Engineer: The target is a bacterial rRNA maturation factor.

Target sequence: MIKVLVAKKNNYPVSVPKIKRVMSKFFTEQGIVSDADVNIMVVGEKEMLRIGRKYLSKKEPIHNVLSFVSGDIKKPFIDPPDRVLHLGDIAVCYPVAVKEACEEGILVEEKVIELLIHGAYHLLGVHHE

Starting binder: MSILERAEESLSRAKEFVAAVEKAGSPEAVGMTFEEASNEAHAYFKEVSSFKKEAKAAGESEELIAELFKVLMETAEEEQRLLNFHEALEAAQ

In silico complex, binder last:
Amino acid sequence: MIKVLVAKKNNYPVSVPKIKRVMSKFFTEQGIVSDADVNIMVVGEKEMLRIGRKYLSKKEPIHNVLSFVSGDIKKPFIDPPDRVLHLGDIAVCYPVAVKEACEEGILVEEKVIELLIHGAYHLLGVHHE
Amino acid sequence: MSILERAEESLSRAKEFVAAVEKAGSPEAVGMTFEEASNEAHAYFKEVSSFKKEAKAAGESEELIAELFKVLMETAEEEQRLLNFHEALEAAQ
């Protein structure tokens, strides 16, 4: 069971049920077969800057999506058999998604999902190579 | 009409359209498929997007471009309200 938790800053009106459905399907397709969770945050520009402060040089543009592998520093413990695999956190910046959707001529919902999938690939290490 | 006034008119029409669909209870209740309703809501977003591009190309002030972006954000929110409304209808069926 893949549990997708969605938190919205500024109450941006994304479809939480659709995000949960799409992202759960994505992680299953990538081979996540154990019980797992992921946190998704939909944020504005101020919060995205705060989140990205450690990873951005000054004067960089606000990132469209950031992802952070689980809070463990190096690697997870081996713990009791009822353990849930914590995949990490994905933050998407809604105003940046609107700007990119505008530029690309696509639906904002499509852009938000595209960015979340990009962030999910980063959590799994597919694009970090 | 100023370019900002045109953009605000597009937003007003988006709000009226989405509110009408919600009040009627479904897109079908106003004689539309969901796809048709989604396309109409998105058309307002595309209108405001084009006004913002027009203003940039004309060299309008950064302040006007920022105001147009706020309107664009609001039209995106109205479009998403329609999508969320339809999602809720499907979940109830």

Analyst: The structures and binding effects, however plausible, are all predicted rather than measured.

Engineer: What does the binder change p.Ser49Leu do?

Analyst: Predicted affinity decreases, so the starting design remains the reference. Ser49, in helix 2, rests against target Cys102. With leucine, the binder cannot be placed reliably, perhaps because this spot has little room for a larger side chain.

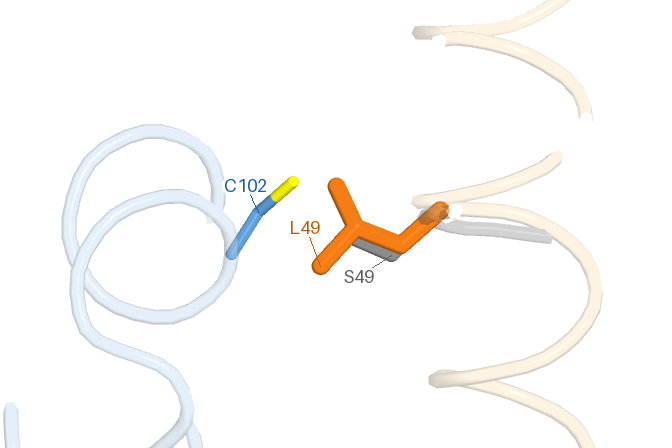
The p.Ser49Leu mutant laid onto the earlier pose near target Cys102, with the old side chain gray, the new one orange and target residues blue. Here and below, any dashes link polar atoms that lie close in one sampled model; the text counts only contacts that most of the models share.

Engineer: What about p.Lys52Leu, on the same helix?

Analyst: It is computed to be strongly favorable and becomes the reference. Lys52 has no stable target contact, and leucine only grazes target Cys102. Binder Asn84 also loses its hydrogen bond to the backbone of target Pro13, so the contacts don't explain the gain.

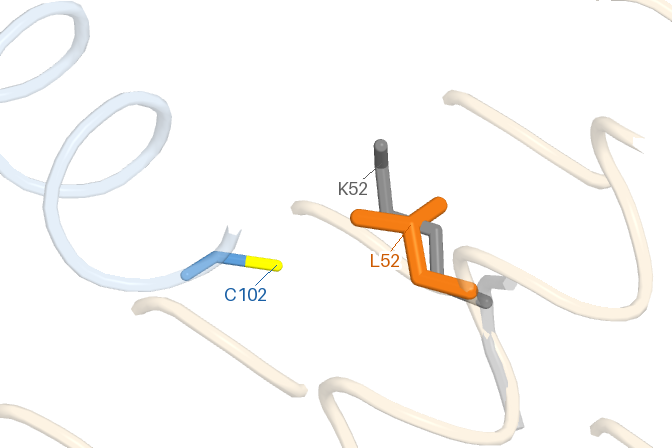
The change p.Lys52Leu beside target Cys102.

Engineer: How does p.Phe45Met fare on that background?

Analyst: Predicted affinity decreases sharply. Phe45, in helix 2, covers target Val98, Ala101, Cys102 and Val108. Methionine keeps only Cys102 and Val108, and binder Phe69 loses target Val98. A flexible chain probably fills this hydrophobic patch less well than a broad ring.

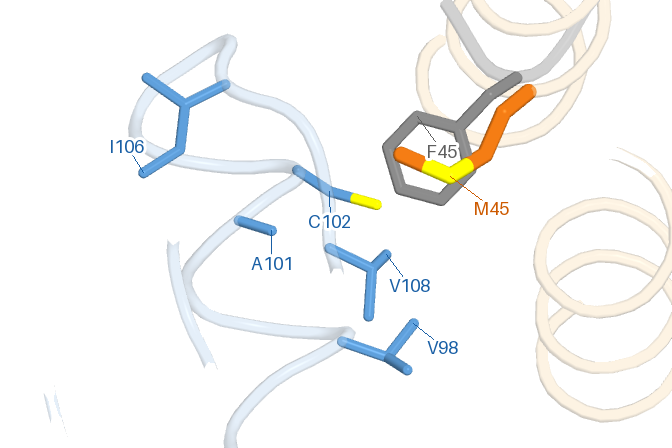
The change p.Phe45Met among target Val98, Ala101, Cys102, Ile106 and Val108.

Engineer: And p.Glu77Leu + p.Leu83Glu, in helix 3?

Analyst: The pair is computed to be very unfavorable. In the reference, Glu77 meets target Pro13 and Leu83 meets target Glu109; the mutant has no dependable binding mode. A new carboxylate could repel Glu109, but the two changes aren't separated.

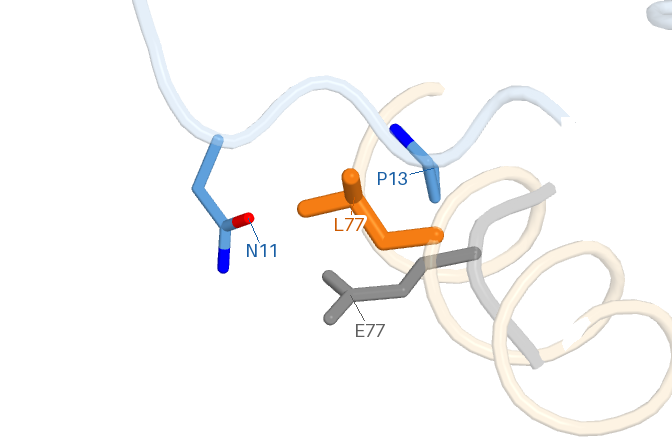
The change p.Glu77Leu near target Asn11 and Pro13.

Engineer: What happens with p.His42Ser + p.Glu77Leu?

Analyst: There is a large decrease in predicted affinity. His42, in helix 2, lies against target Ile106 and Leu107, which serine may be too short to reach, though the mutant's placement is uncertain. Leucine again replaces the glutamate beside target Pro13, so neither change can be blamed alone.

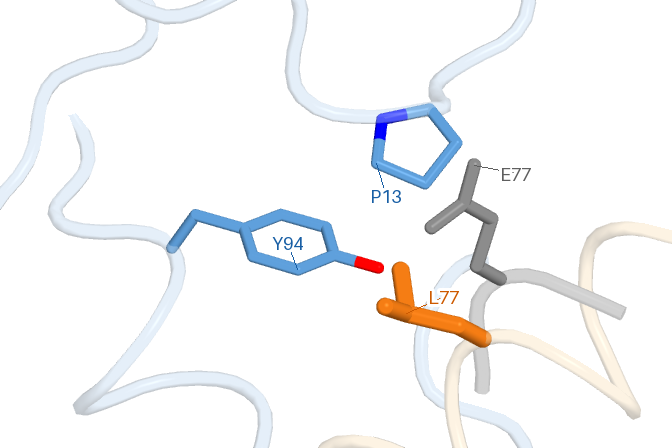
The change p.Glu77Leu near target Pro13 and Tyr94.

Engineer: What does p.Lys53Asn give?

Analyst: A steep decrease in predicted affinity. Lys53, in helix 2, leans on target Cys102 and hydrogen-bonds to its backbone. Asparagine hardly reaches that residue, and binder Glu79 loses target Leu107. A short polar side chain seems to cover this spot poorly.

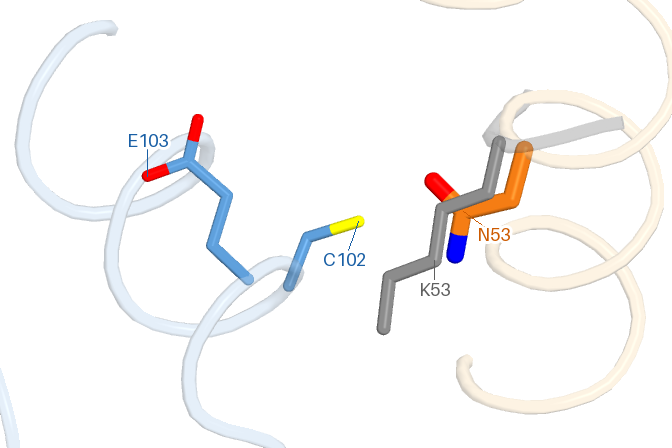
The change p.Lys53Asn beside target Cys102 and Glu103.

Engineer: How about p.Met73Trp?

Analyst: It is computed to be highly unfavorable. Met73, in helix 3, nestles among target Tyr94, Pro95 and Val98. Tryptophan yields no convincing complex, suggesting that its rigid bulk cannot follow a surface to which methionine adapts.

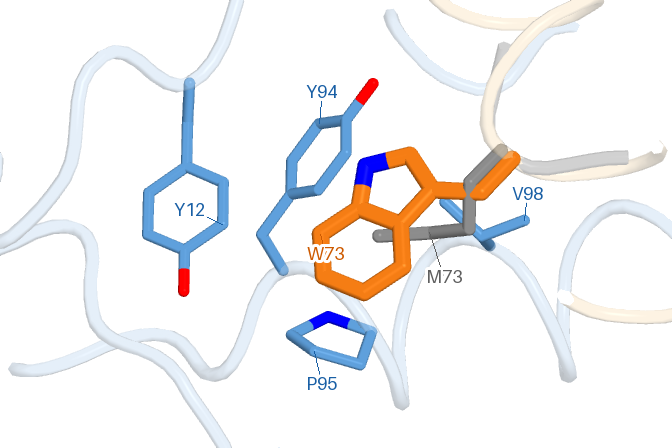
The change p.Met73Trp among target Tyr12, Tyr94, Pro95 and Val98.

Engineer: And p.Phe45Met + p.Gln80His?

Analyst: Predicted affinity decreases greatly. Gln80, in helix 3, touches target Pro13 and Val14 and hydrogen-bonds to Glu109, while Phe45 covers the hydrophobic patch. The mutant's contacts can't be assigned. Since p.Phe45Met is already costly alone, the histidine's effect is unclear.

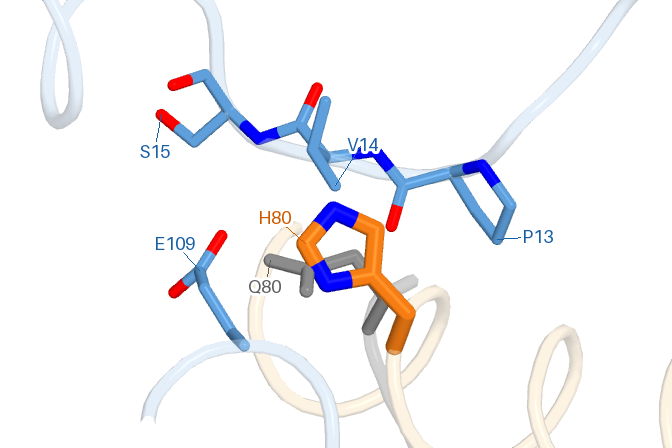
The change p.Gln80His near target Pro13, Val14, Ser15 and Glu109.

Engineer: What comes of p.Glu77Gly?

Analyst: Predicted affinity increases, and this mutant, which keeps Leu52, becomes the reference. Glutamate rests on target Pro13, whereas glycine only brushes Pro13 and Tyr94. Neighboring binder Ala76 now meets target Val108, so removing the side chain may let helix 3 settle closer, despite glycine's usual cost in a helix.

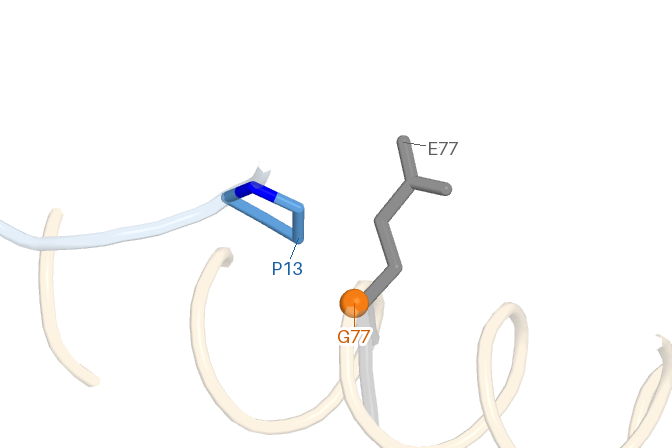
The change p.Glu77Gly beside target Pro13.

Engineer: How does p.Leu83Ile compare with that reference?

Analyst: It is computed to be strongly unfavorable. Both side chains touch target Glu109, but in the mutant binder Glu87 also lies close to that negative charge. Isoleucine branches nearer the backbone and may shift the local fit enough to cause repulsion.

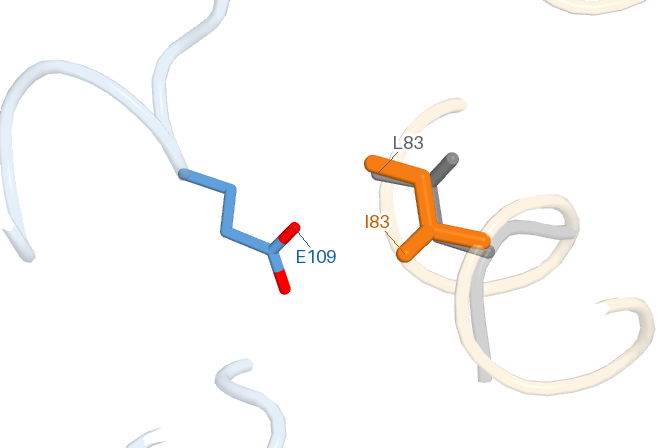
The change p.Leu83Ile beside target Glu109.

Engineer: What about p.His42Trp?

Analyst: Predicted affinity decreases steeply. Histidine touches target Leu107 in this reference. Tryptophan extends over Gly105 and Ile106 as well, and binder Glu79 regains Leu107. These added contacts don't account for the loss, although the bulky ring might sit awkwardly on this target loop.

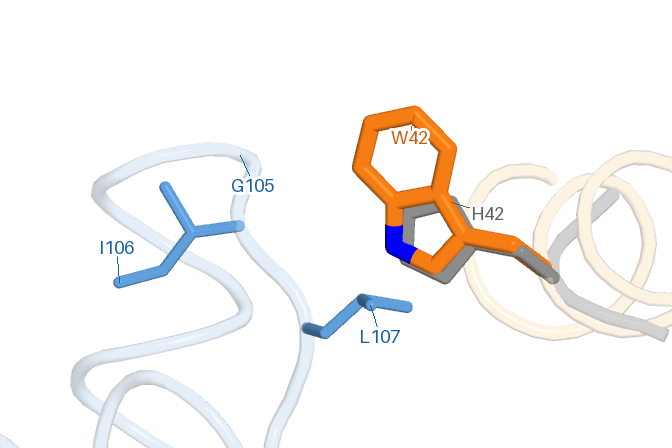
The change p.His42Trp against target Gly105, Ile106 and Leu107.

Engineer: And p.His42Asp, at the same position?

Analyst: That is also computed to be very unfavorable. Histidine's contact with target Leu107 gives way to an uncertain arrangement of the whole binder. A short, charged side chain is probably a poor partner for the loop's hydrophobic residues.

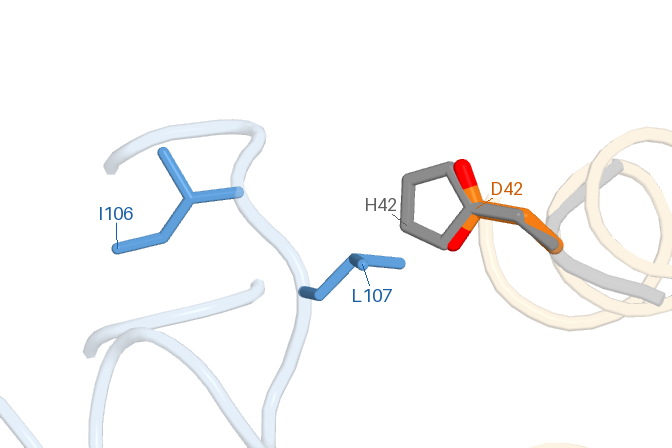
The change p.His42Asp near target Ile106 and Leu107.

Engineer: What does p.Phe45Tyr do?

Analyst: It brings a large decrease in predicted affinity. Phenylalanine sits against target Val98, Cys102 and Val108, while the mutant finds no reliable fit. Tyrosine adds only a hydroxyl, which may lack both space and a hydrogen-bond partner there.

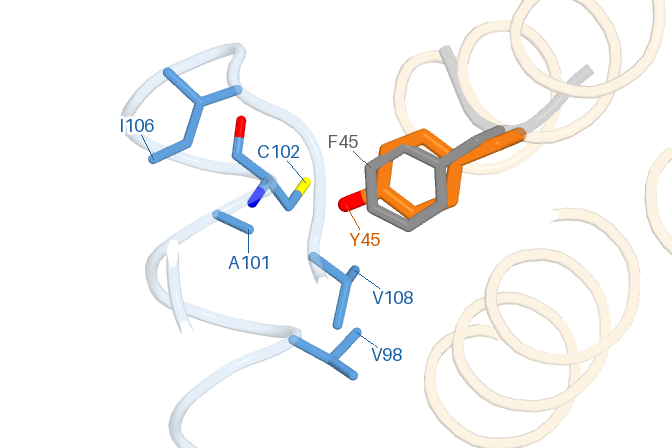
The change p.Phe45Tyr among target Val98, Ala101, Cys102, Ile106 and Val108.

Engineer: How does p.Phe17Tyr + p.Phe69Trp fare?

Analyst: The pair is computed to be unfavorable. Position 17, in helix 1, makes no lasting target contact either way. In helix 3, Trp69 keeps phenylalanine's contacts with target Pro95, Val98 and Lys99. Binder His42 gains target Ile106, and binder Glu79 gains target Leu107 and a hydrogen bond to the Val108 backbone, while binder Ala76 loses Val108. Either change could be responsible.

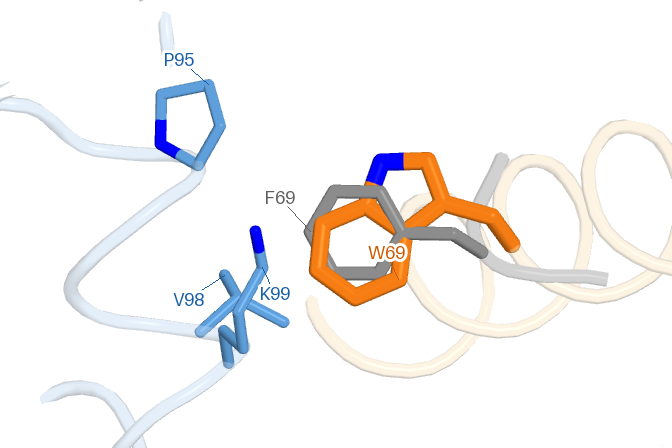
The change p.Phe69Trp against target Pro95, Val98 and Lys99.

Engineer: And p.Phe69Ile + p.Asn84Ser?

Analyst: Predicted affinity decreases greatly. Isoleucine keeps target Lys99 but loses Pro95 and Val98. Further along helix 3, Asn84 skims target Val14 and Ser15, and serine skims only Ser15. Losing the ring's hydrophobic coverage looks the likelier cause, though no mutant isolates it.

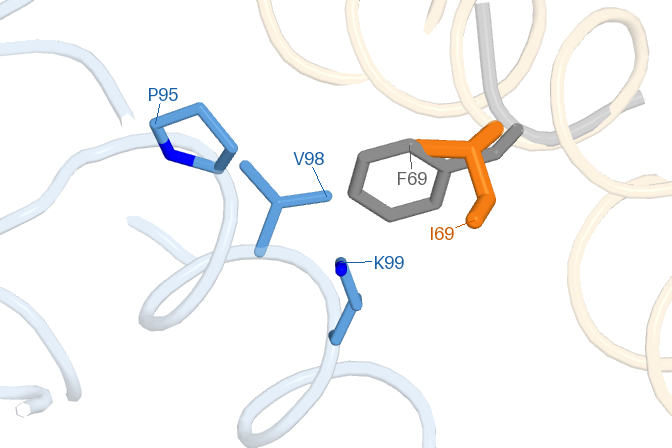
The change p.Phe69Ile near target Pro95, Val98 and Lys99.

Engineer: What happens with p.Gly77Trp?

Analyst: Predicted affinity decreases. Tryptophan lies against target Asn11 and Pro13, where glycine makes almost no contact, but binder Ala76 loses target Val108. This fits the idea that bulk here holds helix 3 away from the target.

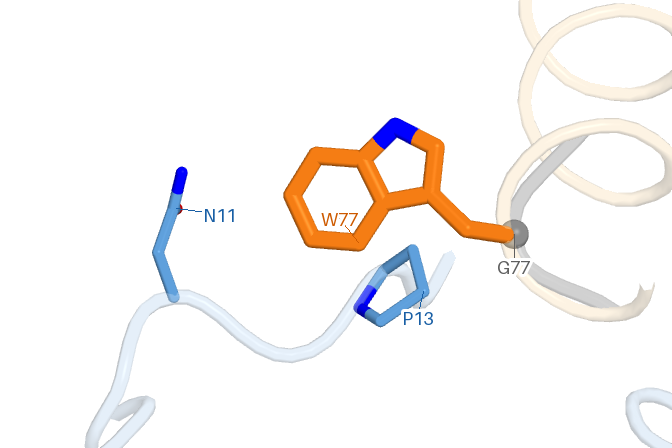
The change p.Gly77Trp beside target Asn11 and Pro13.

Engineer: What about p.Ser38Lys + p.Lys53Leu, both in helix 2?

Analyst: The pair is computed to be favorable and becomes the reference. Ser38 has no persistent contact, whereas lysine reaches target Leu107. Leu53 stays against target Cys102 without lysine's hydrogen bond, which, given the asparagine result, suggests nonpolar reach matters more there. Binder His42 gains target Ile106 and a hydrogen bond to the Gly105 backbone, and binder Glu79 regains target Leu107. Binder Ala76 loses target Val108, so that contact seems dispensable. Neither change can take sole credit.

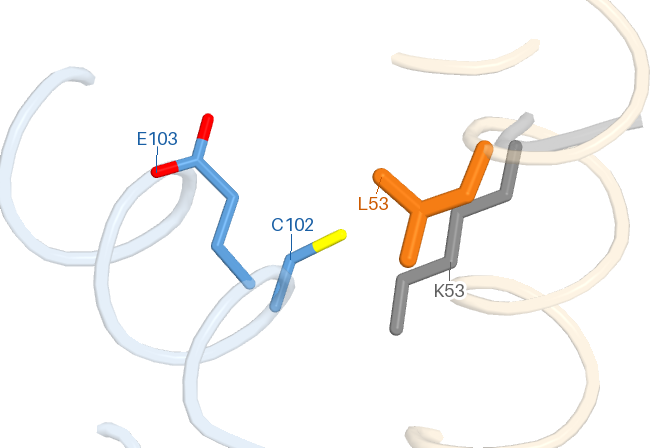
The change p.Lys53Leu beside target Cys102 and Glu103.

Engineer: Which design ranks best overall?

Analyst: The one carrying p.Ser38Lys + p.Lys52Leu + p.Lys53Leu + p.Glu77Gly. Its predicted affinity is far above that of the start, and its interface is modelled with confidence.

Its sequence: MSILERAEESLSRAKEFVAAVEKAGSPEAVGMTFEEAKNEAHAYFKEVSSFLLEAKAAGESEELIAELFKVLMETAGEEQRLLNFHEALEAAQ

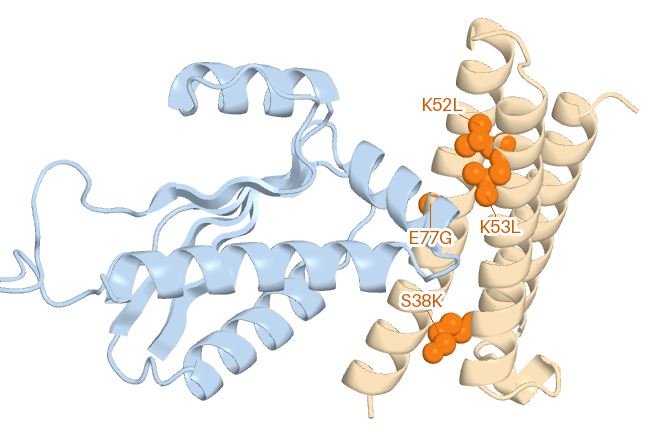
The whole final complex, with the target pale blue, the binder pale orange and side chains that differ from the start as orange spheres.

Engineer: What does this target want from a binder?

Analyst: The predictions favor closely fitted hydrophobic coverage of the target helix bearing Pro95, Val98 and Cys102. Binder Phe45, Phe69, Leu72 and Met73 supply it, with a plain aromatic ring preferred at 45, probably also at 69, and a flexible chain at 73. Near target Cys102, they favor a small residue at binder position 49, leucine at 52 and nonpolar reach at 53.

Around that core, binder His42, Lys38 and Glu79 meet the target loop containing Leu107, with histidine preferred to tryptophan or aspartate at 42. Glycine does best of the residues tried at 77, and leucine at 83. Binder Gln80 hydrogen-bonds to target Glu109 and binder Glu87 forms a salt bridge with target Arg21, though no mutant isolates either interaction.

The predictions disfavor extra bulk at binder positions 42, 49, 73 and 77, a hydroxyl on the ring at 45, a short polar residue at 53 and, probably, negative charge near target Glu109. A side chain that touches more of this target does not necessarily increase predicted affinity.